# Reshaping a minibinder's interface with a NUDIX hydrolase

The target was a NUDIX hydrolase from the Parcubacteria group.

Target sequence: MKLIGIAVVILYDDNKKILMQQRGNDEKYYAGYWGCFGGHMENDETPKDALERELVEELEYKVKNPVLLVTNEFIDGDSKIVTHNFIEKYDKSQQLVQHEGKGYGWFTVDDALKLKITDLRRDTLLKARNFLDEC

Starting binder: SIFDRAAEDPNLLSMFFDAAIDRVGASEEEAEKIREKVENGDLDGAKRDEVYRAVAENPEIRQDLMREYYLLLET

Predicted starting complex, target first:
Amino acid sequence: MKLIGIAVVILYDDNKKILMQQRGNDEKYYAGYWGCFGGHMENDETPKDALERELVEELEYKVKNPVLLVTNEFIDGDSKIVTHNFIEKYDKSQQLVQHEGKGYGWFTVDDALKLKITDLRRDTLLKARNFLDEC
Amino acid sequence: SIFDRAAEDPNLLSMFFDAAIDRVGASEEEAEKIREKVENGDLDGAKRDEVYRAVAENPEIRQDLMREYYLLLET
């Protein structure tokens, strides 16, 4: 059984808006779709290890206290895919550095749900809304 | 199956096509000629499905595709 691990995180601000990024319009797959930050878990990384590495690379942001929202599992033949979705209060003492060629924005969850997003992302945003409503 | 999902997801279908072209070692020129045939409807549908199925049923190729696909769905 080959295991494929993915960790992603939603950052939210003091106004309960979440940070989203838009894939470029010239991208080969899912052009113009909005998503969140993260990547594959490599070697023996925990999900939090992967987030720390990926968010430094993507945003120059050091993850602090991510909270697990949902773990999704998919099975295809001899492969198992596990995606770990976290949410974290944005540490505004850190300045985000965003890469060229991508759109970025802070949205309420309700506004993010109106963006061009995958069904998987939509399901996670609904869980993020529940989390934020209880804050 | 992931192949069944590809039939309903143009992005995943495109990823399968590109993986098939890549695995046969086609040049960019050869890949463009084949892609043009597909777009013009010149490639036999049954042959196209056979190629996609062969890619999807190859464990190493399928693992690479799933690795990229689920990352794209999340990010």
């Amino acid at each position: 059984m080959k295991l494929i691990g993915i960790a992603v995180v939603i950052l939210y601000d003091d106004n309960k808006k979440i940070l989203m990024q838009q894939r470029g319009n010239d991208e080969k797959y899912y052009a113009g779709y909005w998503g969140c930050f993260g990547g594959h878990m490599e070697n023996d990384e925990t999900p939090k290890d992967a987030l720390e590495r990926e968010l430094v690379e993507e945003l120059e942001y050091k993850v602090k206290n991510p909270v697990l929202l949902v773990t999704n599992e998919f099975i295809d033949g001899d492969s198992k895919i596990v995606t770990h979705n976290f949410i974290e209060k944005y540490d505004k003492s850190q300045q985000l550095v965003q890469h060229e060629g991508k759109g970025y924005g802070w949205f309420t969850v309700d506004d993010a749900l109106k963006l061009k997003i995958t069904d998987l992302r939509r399901d996670t945003l609904l869980k993020a809304r529940n989390f934020l409503d209880e804050c | 199956s992931i192949f069944d999902r590809a039939a309903e997801d143009p992005n995943l279908l495109s990823m399968f096509f590109d993986a098939a072209i890549d695995r046969v070692g086609a040049s960019e020129e050869e890949a463009e000629k084949i892609r043009e045939k597909v777009e013009n409807g010149d490639l036999d549908g049954a042959k196209r499905d056979e190629v996609y199925r062969a890619v999807a049923e190859n464990p190493e190729i399928r693992q690479d595709l799933m690795r990229e696909y689920y990352l794209l769905l999340e990010t």

All structures and effects described here were computed predictions, and none was confirmed by experiment.

## The binder's second and fifth helices

The first candidate changed Leu12 to Ile, Gln63 to Asn, Glu68 to Asn and Leu72 to Ser, which was predicted to render the binder less potent than the starting design. Leu72 had rested against target Tyr29 and Tyr30, whereas serine reached only Tyr30. Asn63 merely grazed target Lys2, where Gln63 had packed, and binder Asp9 lost its hydrogen bond to Tyr30. No single change could be blamed, and the starting design remained the current lead.

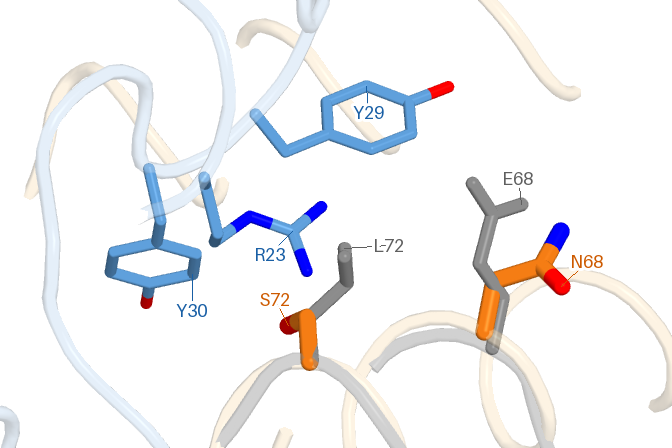
Leu72 to Ser and Glu68 to Asn, with old side chains gray, new ones orange, and target Arg23, Tyr29 and Tyr30 blue. The close-ups each come from a single predicted structure, whose polar contacts are dashed; a bond that most other predictions lack is treated as absent in the text.

Changing Met15 to Phe, Asp18 to Trp, Glu74 to Tyr and Thr75 to Val seemed unfavorable to predicted binding. Asp18 had formed a salt bridge with target Lys28 and a hydrogen bond with Tyr29. Glu74 had paired with target Arg121 and hydrogen bonded to Thr83 and Asn85. Their aromatic replacements offered only packing, which may not have repaid the lost polar contacts.

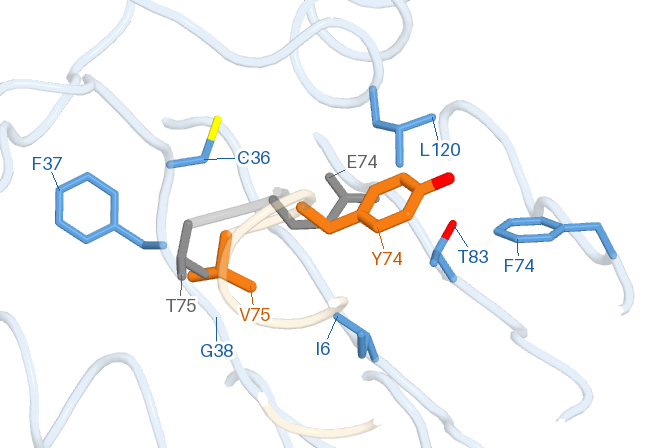
Glu74 to Tyr and Thr75 to Val, with target Cys36, Phe74, Thr83 and Leu120.

Predicted binding after changing Met66 to Ile was stronger. Methionine had leaned on target Asp76, while isoleucine also reached Ser79 and Ile81, and the backbone of binder Ile2 gained a hydrogen bond to Asp76. The branched, less flexible side chain probably fitted this patch more snugly. This candidate became the current lead.

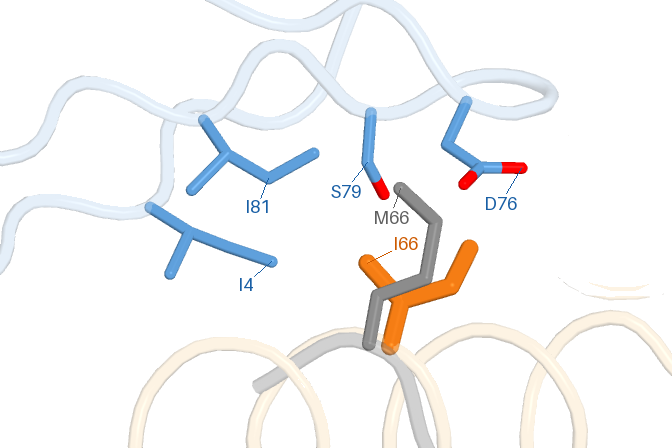
Met66 to Ile, with target Asp76, Ser79 and Ile81.

As I read the prediction, changing Arg67 to Lys, Tyr69 to Asp, Tyr70 to Leu and Leu73 to Met was a large loss for binding. In the current lead, Arg67 lay against target Ile4 and His40, Tyr70 against target Phe74 and Ile81, and Leu73 against target Thr118 and Leu120. The altered binder could not be placed reliably, so its contacts offered no explanation.

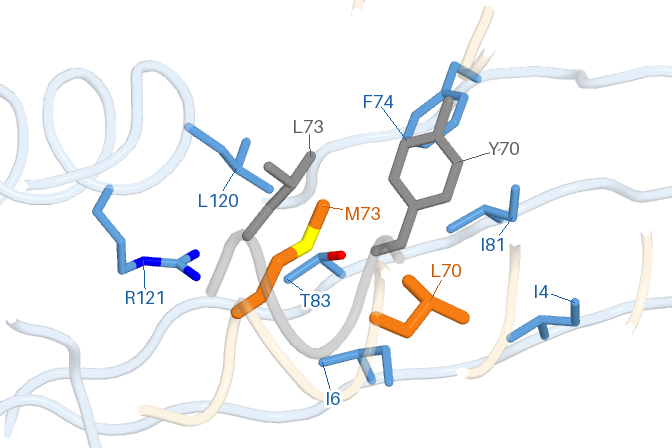
Leu73 to Met and Tyr70 to Leu, with target Phe74, Ile81 and Leu120.

Changing Arg67 to Lys alone was predicted to leave the binder about as potent as the current lead, and it was not kept. Lysine preserved the packing on target Ile4 and His40 and the backbone hydrogen bond to His40, losing only the side-chain bond. This suggested that lysine by itself had not caused the preceding loss.

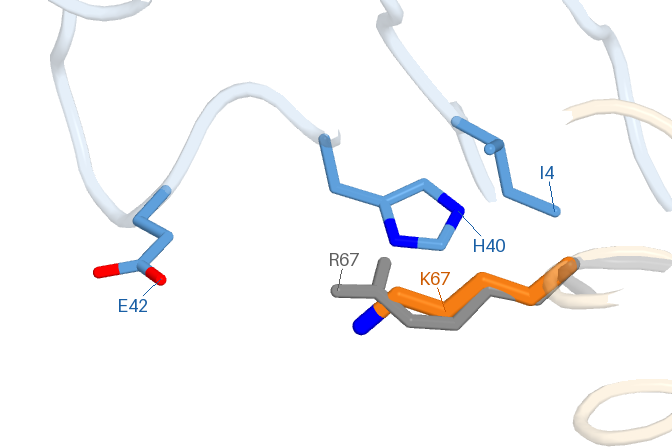
Arg67 to Lys, with target Ile4, His40 and Glu42.

Changing Tyr70 to Phe seemed inconsequential for modelled binding, and the current lead stood. The ring still met target Phe74 and Ile81, though the hydrogen bond to Asp76 disappeared with the hydroxyl. Either that bond mattered little, or a new salt bridge from binder Arg62 to Asp76 made up for it.

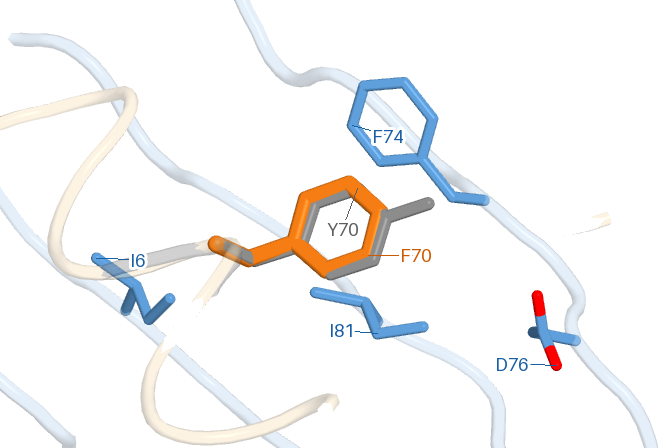
Tyr70 to Phe, with target Phe74, Asp76 and Ile81.

## The target's loops and the binder's two ends

Computed binding after changing Leu72 to Phe was about the same. Phenylalanine kept leucine's contacts with target Tyr29 and Tyr30 and extended to Arg23. Touching more of the target brought no clear benefit, so leucine stayed.

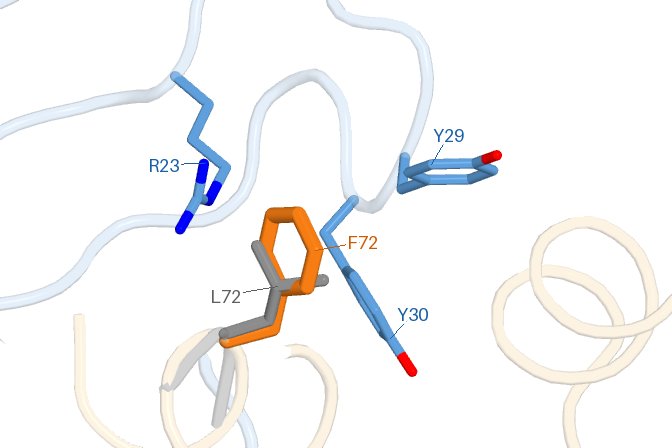
Leu72 to Phe, with target Arg23, Tyr29 and Tyr30.

To my eye, changing Leu72 to Arg was a non-event for predicted binding, and it was set aside. Arginine's long side chain also covered target Tyr29, Tyr30 and Arg23, but brought its positive charge close to that of Arg23. Added packing and repulsion may have cancelled out.

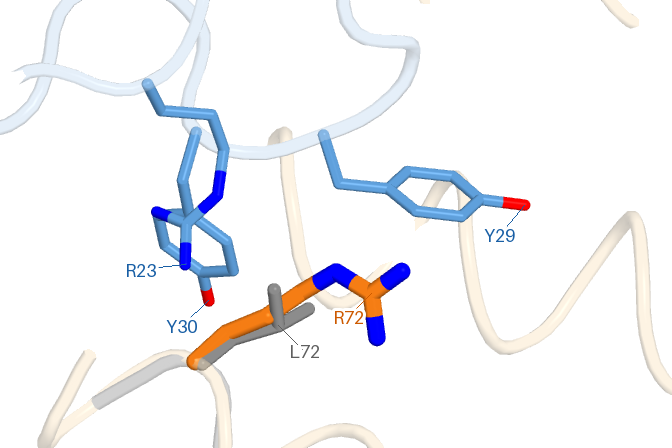
Leu72 to Arg, with target Arg23, Tyr29 and Tyr30.

Changing Ile2 to Gln was predicted to make the binder less potent than the current lead. Isoleucine had packed against target Asp76 and bonded to it through the backbone, while glutamine only brushed Asp76 and Phe74. A hydrophobic side chain may have helped seat this end of the binder.

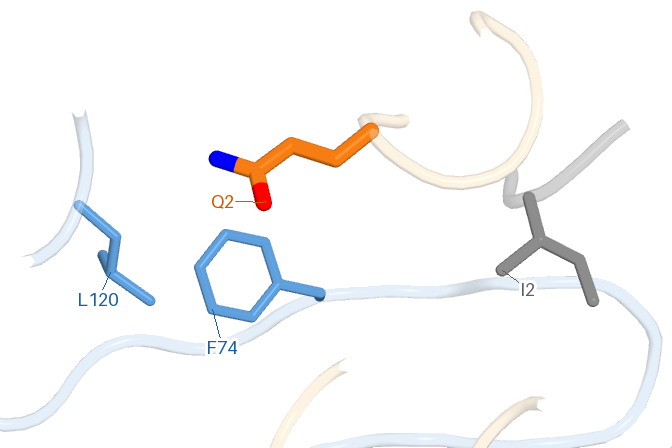
Ile2 to Gln, with the old binder overlaid on the new pose beside target Phe74 and Leu120.

Changing Asn11 to Gly appeared unfavorable to computed binding. Asparagine had lain against target Tyr30 and hydrogen bonded to its backbone. Glycine, having no side chain, hardly reached Tyr29 or Tyr30, and its flexibility may also have loosened the binder's second helix.

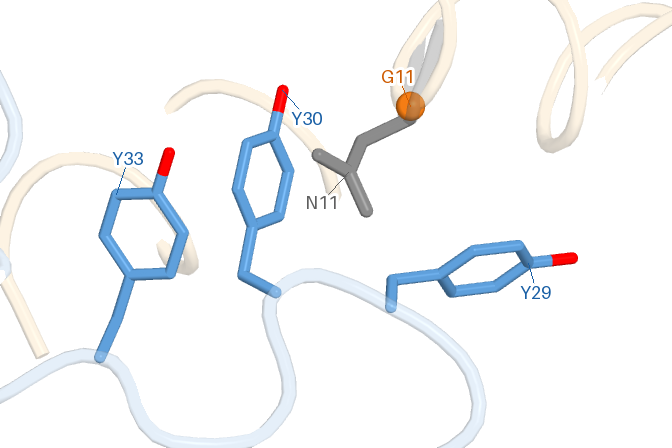
Asn11 to Gly, with target Tyr29, Tyr30 and Tyr33.

Predicted binding after changing Thr75 to Val was essentially unchanged. The binder's terminal residue lost a backbone hydrogen bond to target Arg23 and made only glancing contacts around Val8, Cys36 and Gly38. It apparently contributed little in this setting, and threonine was retained.

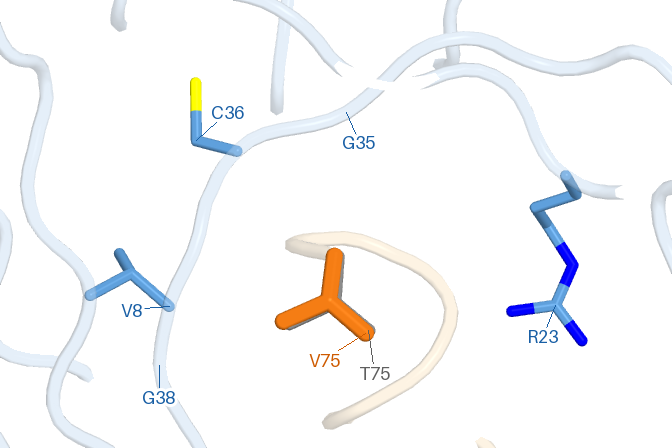
Thr75 to Val, with target Val8, Arg23, Cys36 and Gly38.

The way I saw it, changing Ser14 to Leu, Arg67 to Lys, Leu72 to Phe and Glu74 to Asn was a gain for predicted binding. Leu14 presented a larger hydrophobic surface to target Tyr29, and Lys67 stayed on target Ile4 and His40. Phe72 left target Tyr29 to sit among Arg23, Tyr30, Tyr33 and Thr118.

Asn74 gave up glutamate's salt bridge with target Arg121 but kept a backbone bond to it and a hydrogen bond to Thr83. The backbone pairing with target Cys36 passed from binder position 74 to Thr75. Lys67 and Phe72 had each been neutral alone, so the gain may have come from the other changes or from the combination. All four were carried into the current lead.

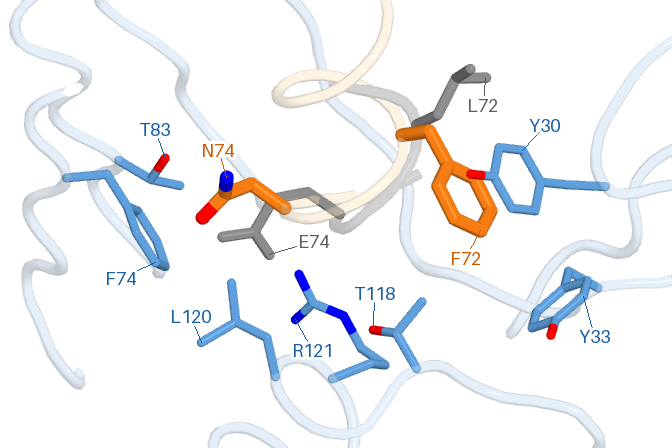
Glu74 to Asn and Leu72 to Phe, with target Tyr30, Tyr33, Thr83, Thr118 and Arg121.

## Around target Ile81, Tyr30 and Cys36

Changing Ile66 to Val was predicted to leave the binder about equally potent, so isoleucine stayed. The shorter side chain held on to target Ile81 but lost Asp76 and Ser79, while binder Arg62 gained a salt bridge to Asp76. Both branched residues reached Ile81 and methionine had not, which suggested that this was the useful contact.

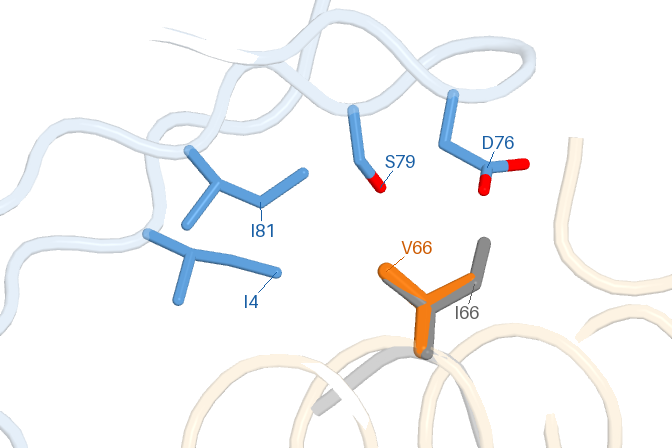
Ile66 to Val, with target Asp76, Ser79 and Ile81.

Changing Asn11 to Glu seemed to matter little for modelled binding and was not adopted. Glutamate reproduced both the packing on target Tyr30 and the hydrogen bond to its backbone. Taken with the glycine result, this implied that making those contacts counted for more than the side chain's charge.

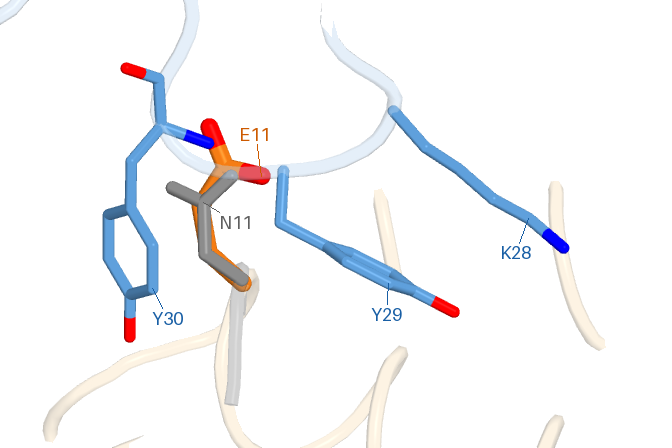
Asn11 to Glu, with target Lys28, Tyr29 and Tyr30.

Computed binding after changing Thr75 to Val in the current lead was weaker. Valine kept the backbone bonds to target Cys36 and Arg121 and added packing on Phe37 and Gly38, so the contacts did not explain the loss. The same change had been neutral before this residue paired with Cys36, a reminder that an effect can depend on the surrounding design.

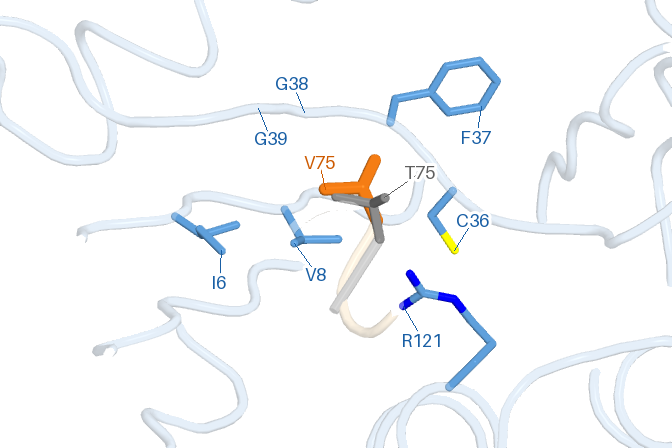
Thr75 to Val, with target Cys36, Phe37, Gly38 and Arg121.

## The binder's first loop and third helix

By my reading, changing Asp9 to Lys was a large loss for predicted binding. Aspartate had hydrogen bonded to target Tyr30 and packed against it. Lysine found no lasting partner, and binder Ile66 lost its contact with target Asp76. A long, positive side chain probably could not replace a short hydrogen bond acceptor.

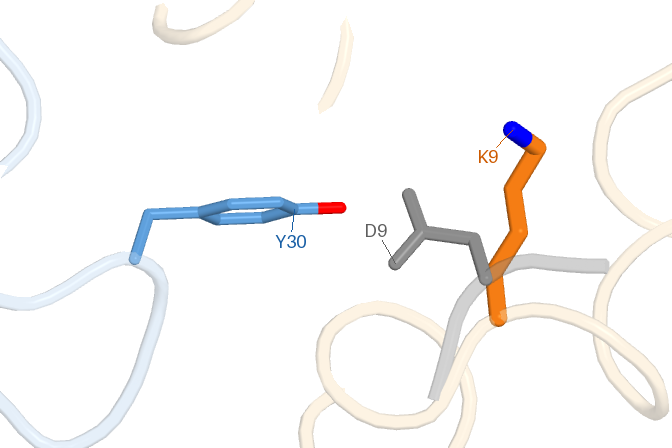
Asp9 to Lys, with target Tyr30.

Changing Asp9 to Ser was predicted to render the binder less potent, though the drop was smaller than with lysine. Serine kept a hydrogen bond to target Tyr30 but lost the packing. A small neutral hydroxyl seemed only a partial substitute for the carboxylate, and Asp9 stayed.

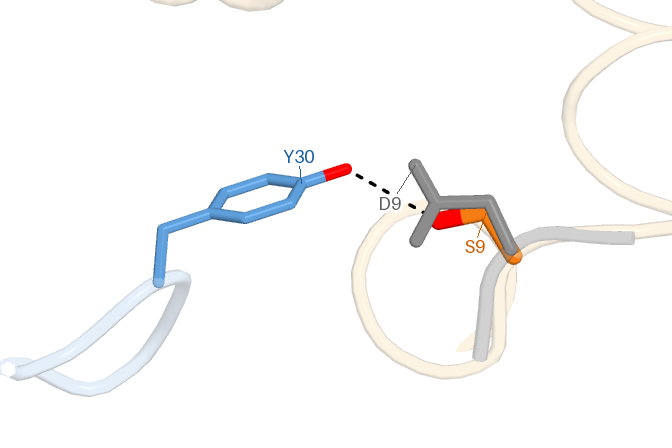
Asp9 to Ser, with target Tyr30.

Changing Val38 to Ile appeared favorable to predicted binding, and it was kept. Neither side chain, in the binder's third helix, made a persistent contact with the target, so the contacts did not account for the gain. The extra carbon may have improved packing within the binder.

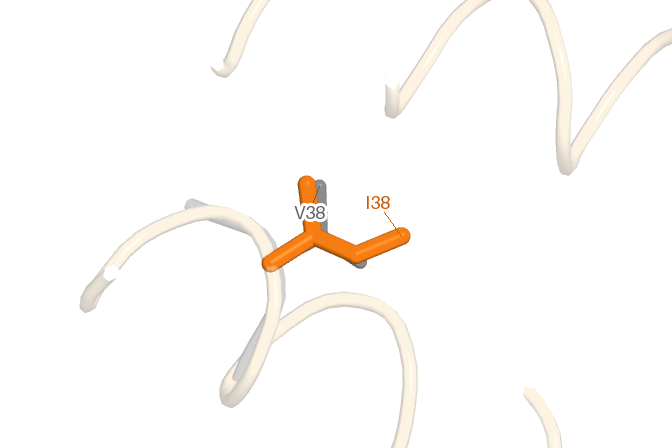
Val38 to Ile, with no target residue near enough to be drawn.

## The whole interface

The best design combined Ser14 to Leu, Val38 to Ile, Met66 to Ile, Arg67 to Lys, Leu72 to Phe and Glu74 to Asn. Its interface was modelled with confidence, and its predicted binding was far better than at the start.

Final binder: SIFDRAAEDPNLLLMFFDAAIDRVGASEEEAEKIREKIENGDLDGAKRDEVYRAVAENPEIRQDLIKEYYLFLNT

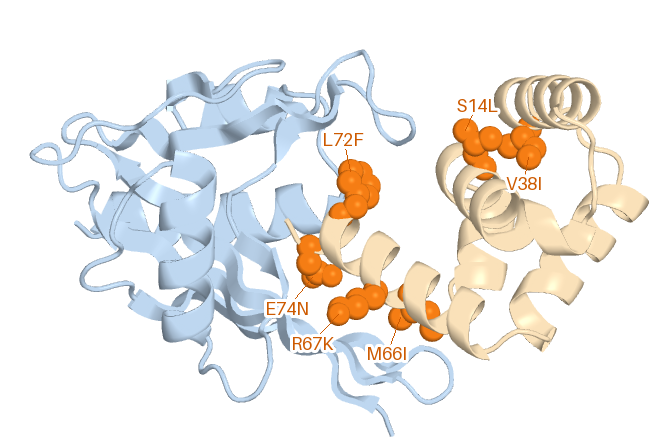
The final complex, with the target pale blue, the binder pale orange and side chains that differ from the start as orange spheres.

The predictions favored a largely hydrophobic face on the binder's fifth helix: a branched residue at 66 against target Ile81, an aromatic ring at 70 against target Phe74, and Leu73, never changed alone, against target Leu120. Position 67 accepted Lys or Arg, and 72 accepted several large side chains. At the binder's tip, the favored arrangement was polar, with Asn74 bonding to target Thr83 and Thr75 pairing with the backbone of target Cys36.

Along the target's Lys28 to Tyr30 loop, the predictions favored Asp at binder position 9 and a hydrogen bonding side chain at 11. The best design also held Leu14 against target Tyr29 and Asp18 opposite target Lys28. Elsewhere in the binder, isoleucine was preferred at 2 and 38.

The changes to avoid were Lys or Ser at 9, Gly at 11, Gln at 2, and Val at 75 once that residue paired with Cys36. Ser at 72, Leu at 70 and aromatics at 18 and 74 remained only suspects, because each had been tried solely alongside other changes.